The target is DarP, the dual-action ribosomal maturation protein of Gammaproteobacteria. Its site consists of two helical stretches and the loop between them, where leucines and a tyrosine lie among charged and polar side chains.

Target sequence: MARKQRNEIDWTDDEEEIIWVSKSEIKRDAEQLKKLGESLIGLNAVNLAKMPLQENIREAIELAQRLRLEARRRQIQYIGKLLRSVDPEPIQEALDKVENRHNQQQALLHKLELVRDQLVAQGDEALSALIEEYPTLDRQHLRQLIRAAQKEKQANKPPKNYREIFQYLKSMIVEQ

Starting design, a minibinder of 77 residues: DEELEEIAAMSEEEKKEREKRRVKEWMSVAYEMGYSIERARELVKEALSGEPQDAEALQYLDEYYEEWLAAEAAAAQ

Folding the sequences together gives this model.
Amino acid sequence: MARKQRNEIDWTDDEEEIIWVSKSEIKRDAEQLKKLGESLIGLNAVNLAKMPLQENIREAIELAQRLRLEARRRQIQYIGKLLRSVDPEPIQEALDKVENRHNQQQALLHKLELVRDQLVAQGDEALSALIEEYPTLDRQHLRQLIRAAQKEKQANKPPKNYREIFQYLKSMIVEQ
Amino acid sequence: DEELEEIAAMSEEEKKEREKRRVKEWMSVAYEMGYSIERARELVKEALSGEPQDAEALQYLDEYYEEWLAAEAAAAQ
């Protein structure tokens, strides 16, 4: 049966001339493909190597990375044209995966900042909960830092131990 | 912005020389990446193809390519 005639997809969008979509029918305008090319050019060598790129497209991106000014802008336009000849979805998925790993790391760092504030505010209760989640942390070391940070806060001193709590958590949880 | 302002102030001869230099640099960058001079020329040519304003740049590319070949031949003697 032709995909159009099955009629199970949402019919509420009057602007769609072709309601049923195969991968070949998903269209990206020239601006979206130019932005995809720019994102690929912005990758370092390790992440660019992870992209599922045909060799000619990879070569064009690598050249663009070394160009400047007008030549770079024209090379980017050319990359956008090359991307019209391939399915961009596998490339976009790989790019999203790289960006998602970065976002996950940033979210973890923000979580550790909040955990530090809870440790200073709640002391042993928050510490016990943290050790249950991360048993490899040194409870006695953290307790000393927390108590010192609480004293710094009361005395309105520079927050040396407050910062050390975060650095310790980061070294044990993120940088392992 | 500063570059665009400089270009707007240039004479037609200065604009021509700037374009020649940029085409030469474009092909030279590809050559330094390890491509043959023929492949470097094709990479730049493909990027320039299809735009009417690039007809002069394509001519400059061909001129630089021929200069490169002549210099290579002279050095081989």
């Amino acid at each position: 049966m032709a995909r159009k005639q099955r009629n199970e997809i949402d019919w509420t969008d009057d602007e769609e001339e072709i309601i049923w979509v195969s991968k070949s029918e998903i269209k990206r305008d020239a601006e979206q493909l130019k932005k995809l090319g720019e994102s690929l050019i912005g990758l370092n060598a390790v992440n660019l190597a992870k992209m599922p790129l045909q060799e000619n497209i990879r070569e064009a991106i690598e050249l663009a990375q070394r160009l400047r000014l007008e030549a770079r802008r024209r090379q980017i336009q050319y990359i956008g044209k090359l991307l019209r000849s391939v399915d961009p979805e596998p490339i976009q998925e790989a790019l999203d995966k790289v960006e998602n790993r970065h976002n996950q790391q940033q979210a973890l760092l923000h979580k550790l900042e909040l955990v530090r504030d809870q440790l200073v505010a709640q002391g042993d209760e928050a510490l016990s909960a943290l050790i249950e989640e991360y048993p490899t942390l040194d409870r006695q070391h953290l307790r000393q830092l927390i108590r010192a940070a609480q004293k710094e806060k009361q005395a309105n001193k520079p927050p040396k131990n407050y910062r050390e709590i975060f650095q310790y958590l980061k070294s044990m949880i993120v940088e392992q | 912005d500063e570059e665009l302002e400089e270009i707007a102030a240039m004479s037609e001869e200065e604009k021509k020389e700037r374009e020649k230099r940029r085409v030469k640099e474009w092909m030279s960058v590809a050559y330094e990446m390890g491509y043959s001079i023929e492949r470097a020329r094709e990479l730049v040519k493909e990027a320039l193809s299809g735009e009417p304003q690039d007809a002069e740049a394509l001519q400059y590319l061909d001129e630089y390519y021929e200069e490169w070949l002549a210099a290579e031949a002279a050095a081989a003697q």

All structures and outcomes here are computed, so experiments might tell a different story.

At the start, the binder's second helix lays Trp26, Val29, Ala30 and Met33 against the patch around target Leu63, while its third helix meets target Tyr78. Binder Arg39, Glu51 and Asp54 form salt bridges with target Glu59, Lys81 and Arg74, respectively. Each variant is made from the best design so far and compared with it.

How does the Ala47→Thr variant fare against the target, compared with the starting design?

Result: It is predicted to fare about equally. Ala47, in the binder's third helix, rests against target Tyr78. Threonine keeps that contact and adds packing and a hydrogen bond with target Gln75, but binder Trp26 loses its own packing against Gln75. Gain and loss may cancel, and alanine stays.

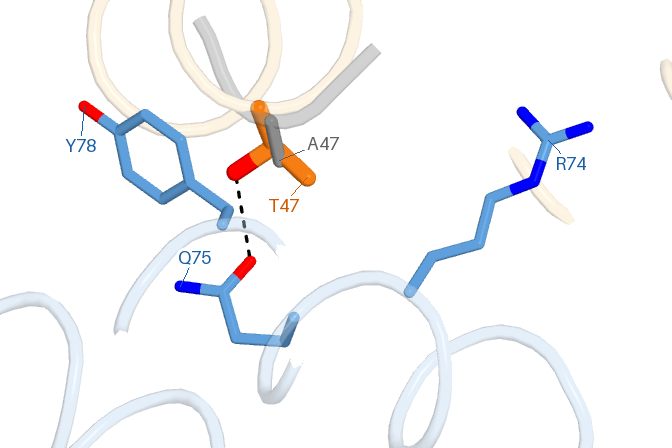
Ala47→Thr, with the old side chain in gray, the new one in orange, and target Arg74, Gln75 and Tyr78 in blue. Here and below, any dashes link polar atoms that lie close in one sampled model; some don't hold up in repeat predictions, and the text doesn't count them.

Does Leu48→Trp raise, lower or preserve binding to the target?

Result: It lowers predicted binding. Leu48, also in the binder's third helix, only grazes target Arg74. With tryptophan there, the binder cannot be placed reliably, perhaps because the large ring has no room. Leucine stays.

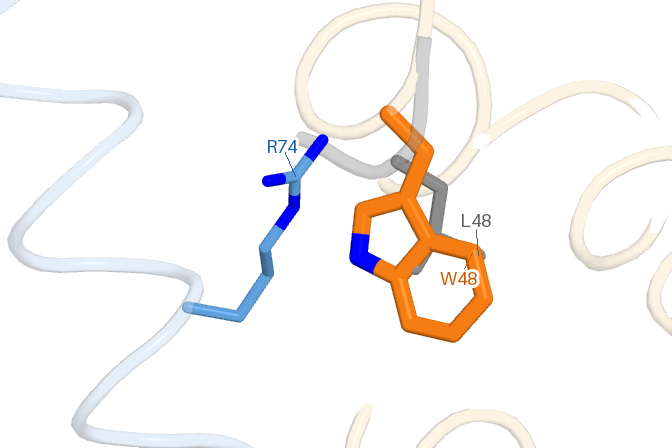
Leu48→Trp beside target Arg74.

Does the Ala47→Asn variant show enhanced affinity over the best design so far?

Result: No, predicted affinity is greatly diminished. Alanine's methyl group sits against target Tyr78, whereas asparagine leaves the complex uncertain. Since threonine is tolerated, polarity alone is an unlikely cause, and asparagine's longer reach may matter more.

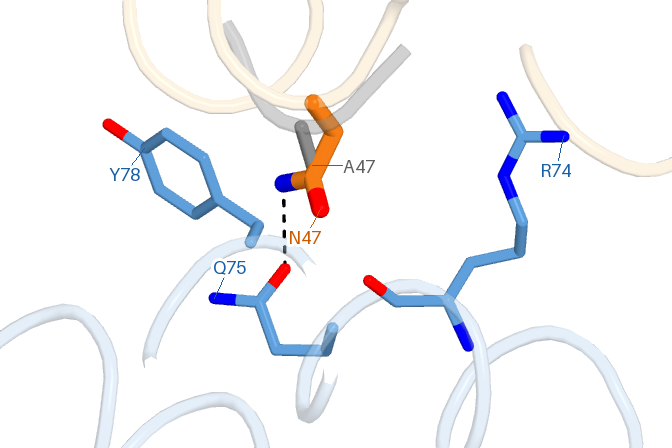
Ala47→Asn with target Arg74, Gln75 and Tyr78.

What would you predict Glu19→Met does to target engagement?

Result: Probably no change in modelled engagement. Glu19, in the binder's second helix, lies near the like charge of target Glu70. Methionine removes that charge but finds no lasting contact of its own. The apparent repulsion seems to cost little, and glutamate is retained.

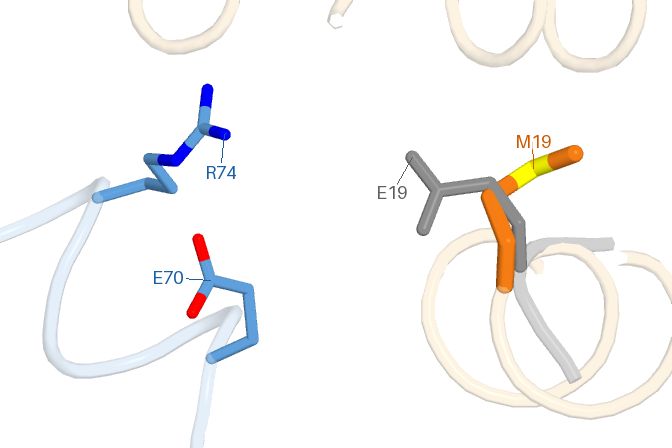
Ala47 aside, Glu19→Met is drawn with target Glu70 and Arg74.

Is Ala47→Leu harmful or helpful to the complex?

Result: Very harmful, in the prediction. Alanine's contact with target Tyr78 gives way to a complex with no dependable arrangement. Leucine often suits an aromatic neighbour, yet it fares poorly here, as the similarly sized asparagine does. That suggests a limit on space.

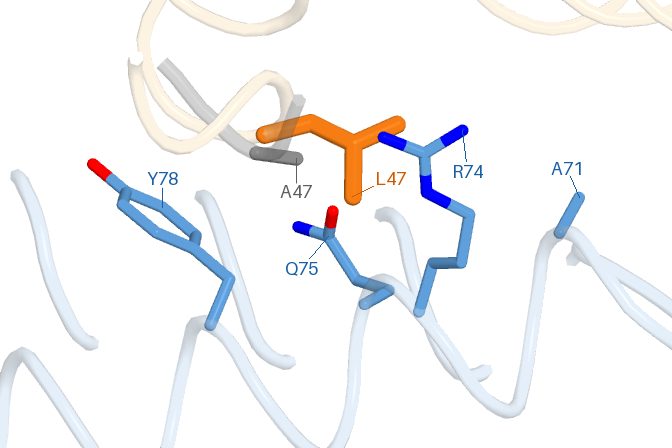
Ala47→Leu with target Ala71, Arg74, Gln75 and Tyr78.

How does Glu46→Leu fare against the best design so far?

Result: About equally, by prediction. Glu46, in the binder's third helix, both leans on target Tyr78 and hydrogen-bonds to it. Leucine keeps only the packing, so the bond may be dispensable, or a more hydrophobic contact may make up for it. The change is not carried forward.

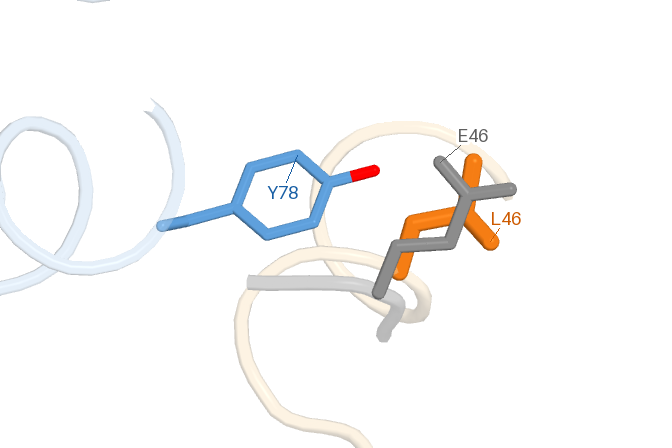
Glu46→Leu beside target Tyr78.

Will Val29→Ile raise binding, lower it or preserve it?

Result: It is expected to lower it. From the binder's second helix, Val29 nestles against target Leu63, Arg66 and Leu67. Isoleucine is just one carbon larger and similarly branched, yet its complex is uncertain. The fit may already be too snug for that addition.

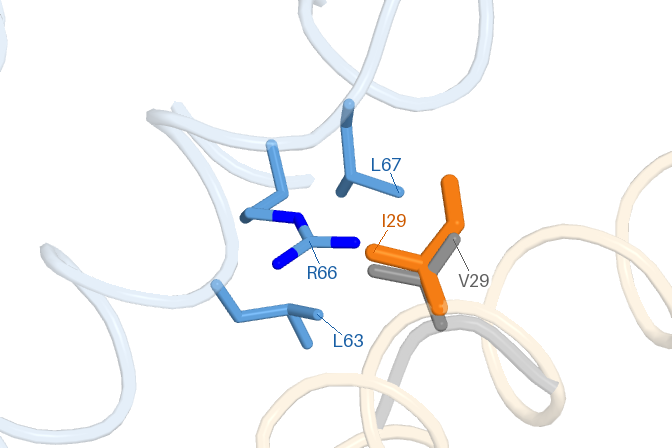
Val29→Ile with target Leu63, Arg66 and Leu67.

Is affinity enhanced in the Gln53→Tyr variant?

Result: No, computed affinity is comparable. Gln53 sits in a binder loop and just brushes target Arg74. Tyrosine makes no persistent contact, although neighbouring binder Pro52 gains a backbone hydrogen bond to Arg74. This brings no clear benefit, and glutamine stays.

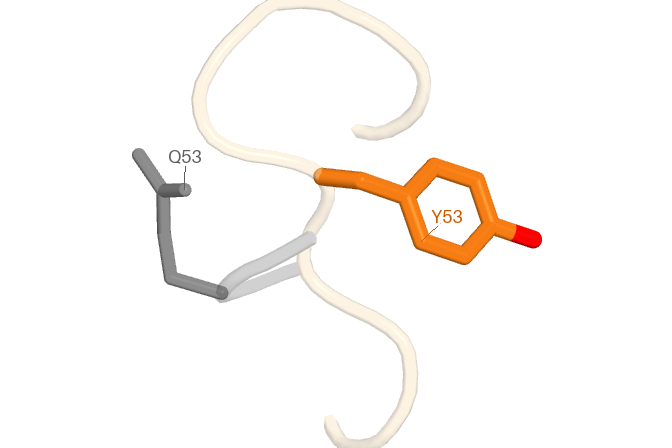
Gln53→Tyr, with the old binder laid onto the new pose and no target residue close enough to be drawn.

What consequence do you expect from Val29→Asp for target engagement?

Result: Weaker engagement is predicted. Valine's contacts with target Leu63, Arg66 and Leu67 are replaced by no well-defined interface. One might imagine aspartate pairing with the arginine, but burying a charge beside two leucines is probably costly. Taken with isoleucine, this suggests that both shape and hydrophobicity count here.

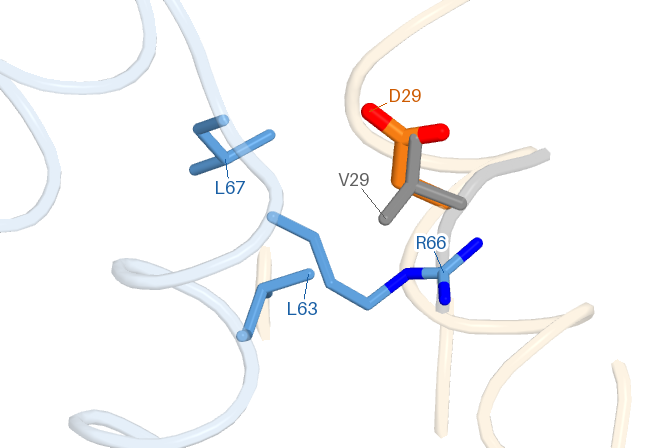
Val29→Asp with target Leu63, Arg66 and Leu67.

Does Met33→Val help or harm the complex?

Result: It harms the modelled complex severely. Met33 extends from the binder's second helix across target Glu62, Leu63 and Arg66. With valine, no trustworthy placement emerges. A short, branched side chain probably cannot span the surface that flexible methionine covers.

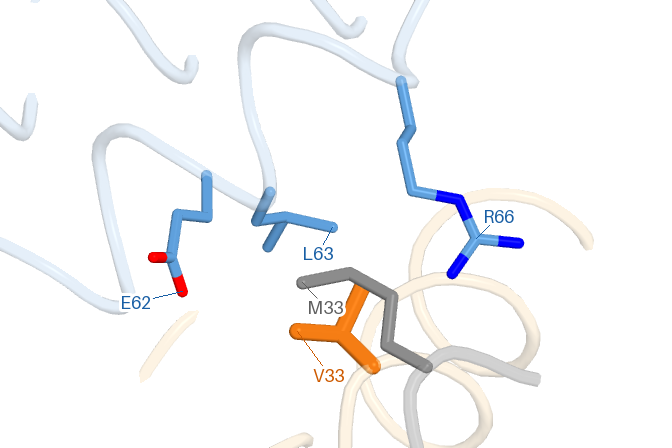
Met33→Val with target Glu62, Leu63 and Arg66.

How does the Glu3→His variant compare with the best design so far?

Result: It is predicted to fare far worse. Glu3, in the binder's first helix, has only glancing contact with target Leu69 and Arg73, yet histidine leaves the binder's position in doubt. Losing a negative charge near an arginine may matter, but such light contacts do not explain so large a drop.

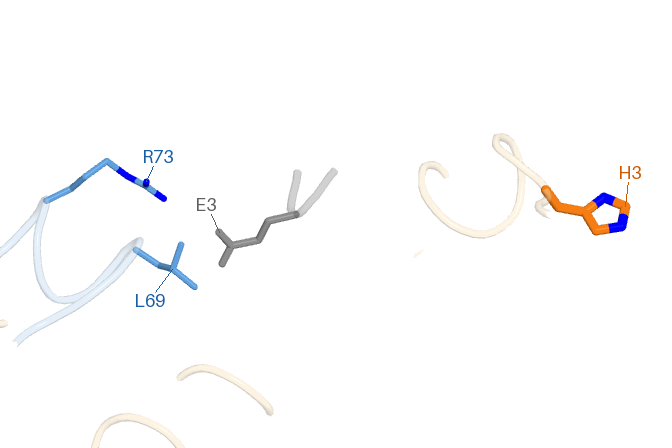
Glu3→His, with the variant laid onto the earlier design's pose, beside target Leu69 and Arg73.

Is binding raised, lowered or preserved by Trp26→Arg?

Result: Predicted binding is sharply lowered. Trp26, in the binder's second helix, touches target Leu63, Leu67, Ala71, Arg74 and Gln75, and hydrogen-bonds to Gln75. Arginine yields no reliable complex. It plausibly fills this largely nonpolar space poorly while bringing positive charge close to Arg74. The starting design remains the best so far.

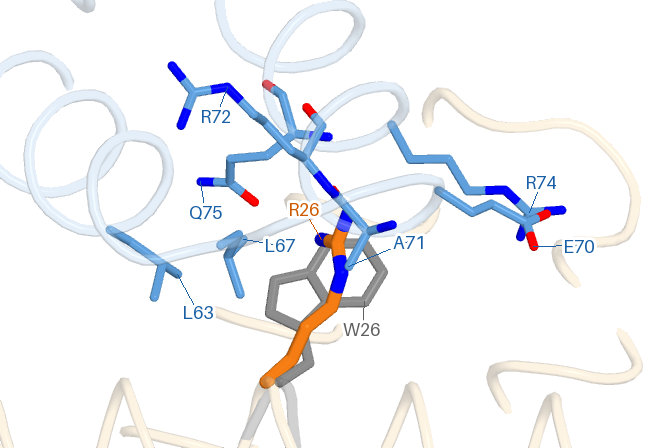
Trp26→Arg, with the variant laid onto the earlier design's pose, among target residues including Leu63, Leu67, Ala71, Arg74 and Gln75.

Does Gly50→Ser enhance affinity over the best design so far?

Result: Yes, predicted affinity is enhanced. Gly50, in the binder's third helix, has no consistent contact with the target. Serine settles against target Tyr78 and makes a backbone hydrogen bond with target Lys81. A small side chain may fill a gap while steadying a backbone that glycine leaves flexible. Ser50 is carried forward.

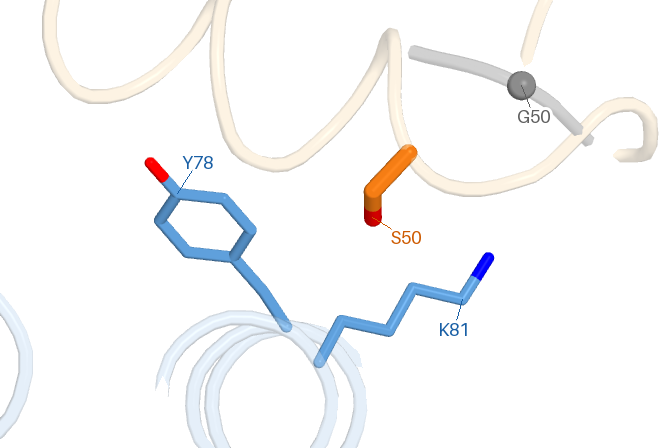
Gly50→Ser with target Tyr78 and Lys81.

What would you predict for target engagement after Arg22→Glu?

Result: Probably stronger engagement, as modelled. In the best design so far, Arg22 of the second helix lies against target Glu70 and forms a salt bridge with it. Glutamate keeps the packing and gives up the bridge, while binder Glu19 gains a salt bridge with target Arg74. Looking at Glu70 alone, we would expect a loss. The new pairing may outweigh it, or extra negative charge may suit this arginine-rich stretch of the target. Glu22 is kept alongside Ser50.

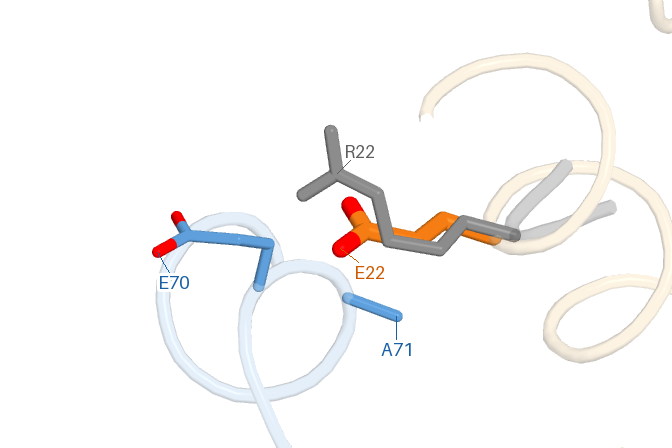
Arg22→Glu with target Glu70 and Ala71.

Is Trp26→Val helpful or harmful to the complex?

Result: It is predicted to be very harmful. Valine still touches target Leu63 and Leu67 but loses Ala71, Arg74 and Gln75, hydrogen bond included. Binder Ala30 also comes away from Leu63. Elsewhere, binder Leu4 meets target Arg73, binder Ile7 meets target Glu70, and binder Glu32 forms a salt bridge with target Arg66. These scattered gains apparently cannot replace the large central ring, so tryptophan stays.

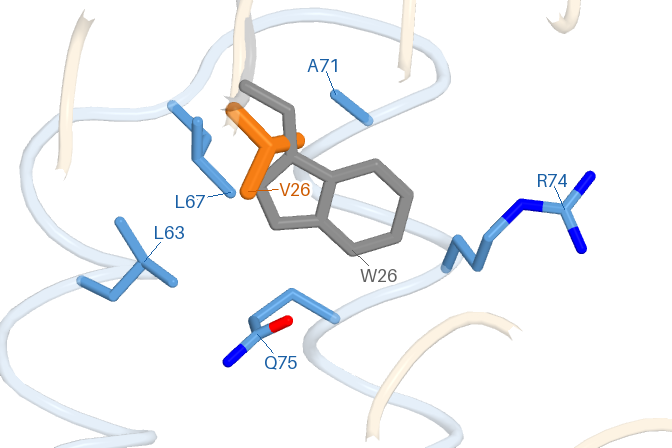
Trp26→Val with target Leu63, Leu67, Ala71, Arg74 and Gln75.

How does Trp26→Tyr fare, compared with the best design so far?

Result: It fares worse in the prediction. Tyrosine reaches the same target residues as tryptophan and hydrogen-bonds to both the side chain and the backbone of target Gln75. Binder Leu48 and Asp54 gain packing against target Arg74, but binder Ala30 again loses target Leu63. The contacts do not fully explain the decline, though tryptophan's broader ring may simply fit better. The change is dropped.

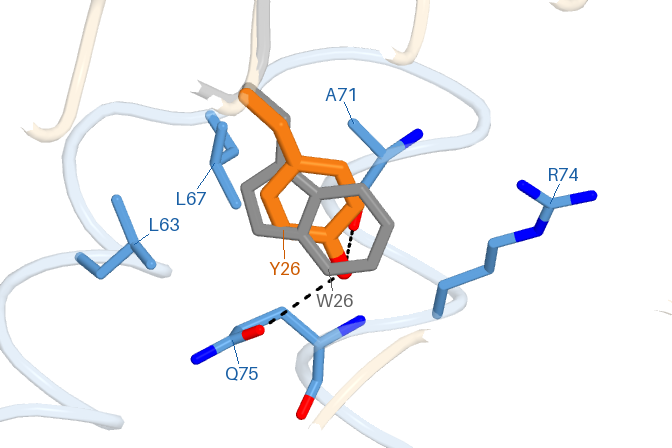
Trp26→Tyr with target Leu63, Leu67, Ala71, Arg74 and Gln75.

Does Arg18→Phe raise, lower or preserve binding?

Result: It raises predicted binding. Arg18, in the binder's second helix, has no stable partner on the target. Phenylalanine lies against target Leu69 and Glu70, and binder Glu22 now touches Leu69 too. The ring probably shelters this loop leucine from water, extending the hydrophobic interface. Phe18 is kept.

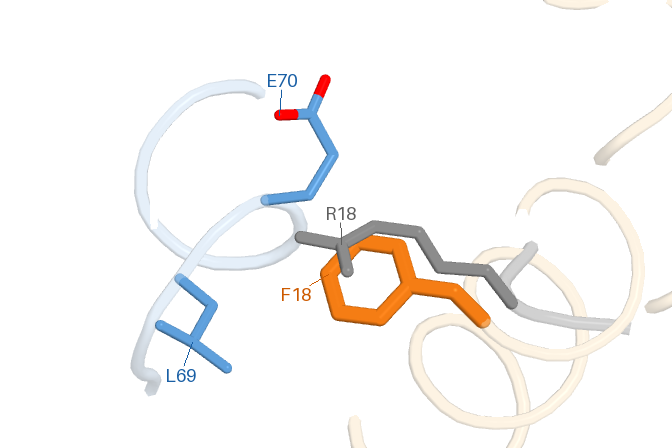
Arg18→Phe with target Leu69 and Glu70.

The best design overall is Arg18→Phe + Arg22→Glu + Gly50→Ser. It ranks far above the start, and its interface is predicted with confidence.

Final sequence: DEELEEIAAMSEEEKKEFEKREVKEWMSVAYEMGYSIERARELVKEALSSEPQDAEALQYLDEYYEEWLAAEAAAAQ

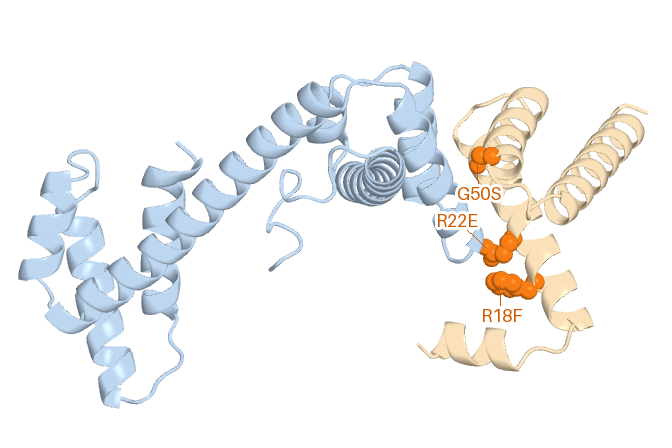
The whole final complex, with the target in pale blue, the binder in pale orange and the side chains that differ from the start as orange spheres.

So what does this target want from a binder? The predictions favor a hydrophobic face on the second helix, fitted closely to the patch around target Leu63 and Leu67. That means tryptophan at binder position 26, reaching across to target Gln75, with compact valine at 29 and long, flexible methionine at 33. Phenylalanine at 18 extends this face to target Leu69. On the third helix they favor small residues against target Tyr78: alanine or threonine at 47, and serine at 50. Position 46 accepts either glutamate or leucine.

Around that core, the predictions favor glutamate over arginine at binder position 22, and over histidine at position 3. In the final complex, binder Glu3 pairs with target Arg68, binder Glu19 and Asp54 with target Arg74, binder Glu51 with target Lys81, and binder Arg39 with target Glu59, although the worth of each bridge is not established.

The changes to avoid, by these predictions, are shrinking binder residue 26 or 33, putting charge at 26 or 29, enlarging 29 or 48, and going beyond threonine's size at 47. An added hydrogen bond is no guarantee of improvement when the central packing is disturbed.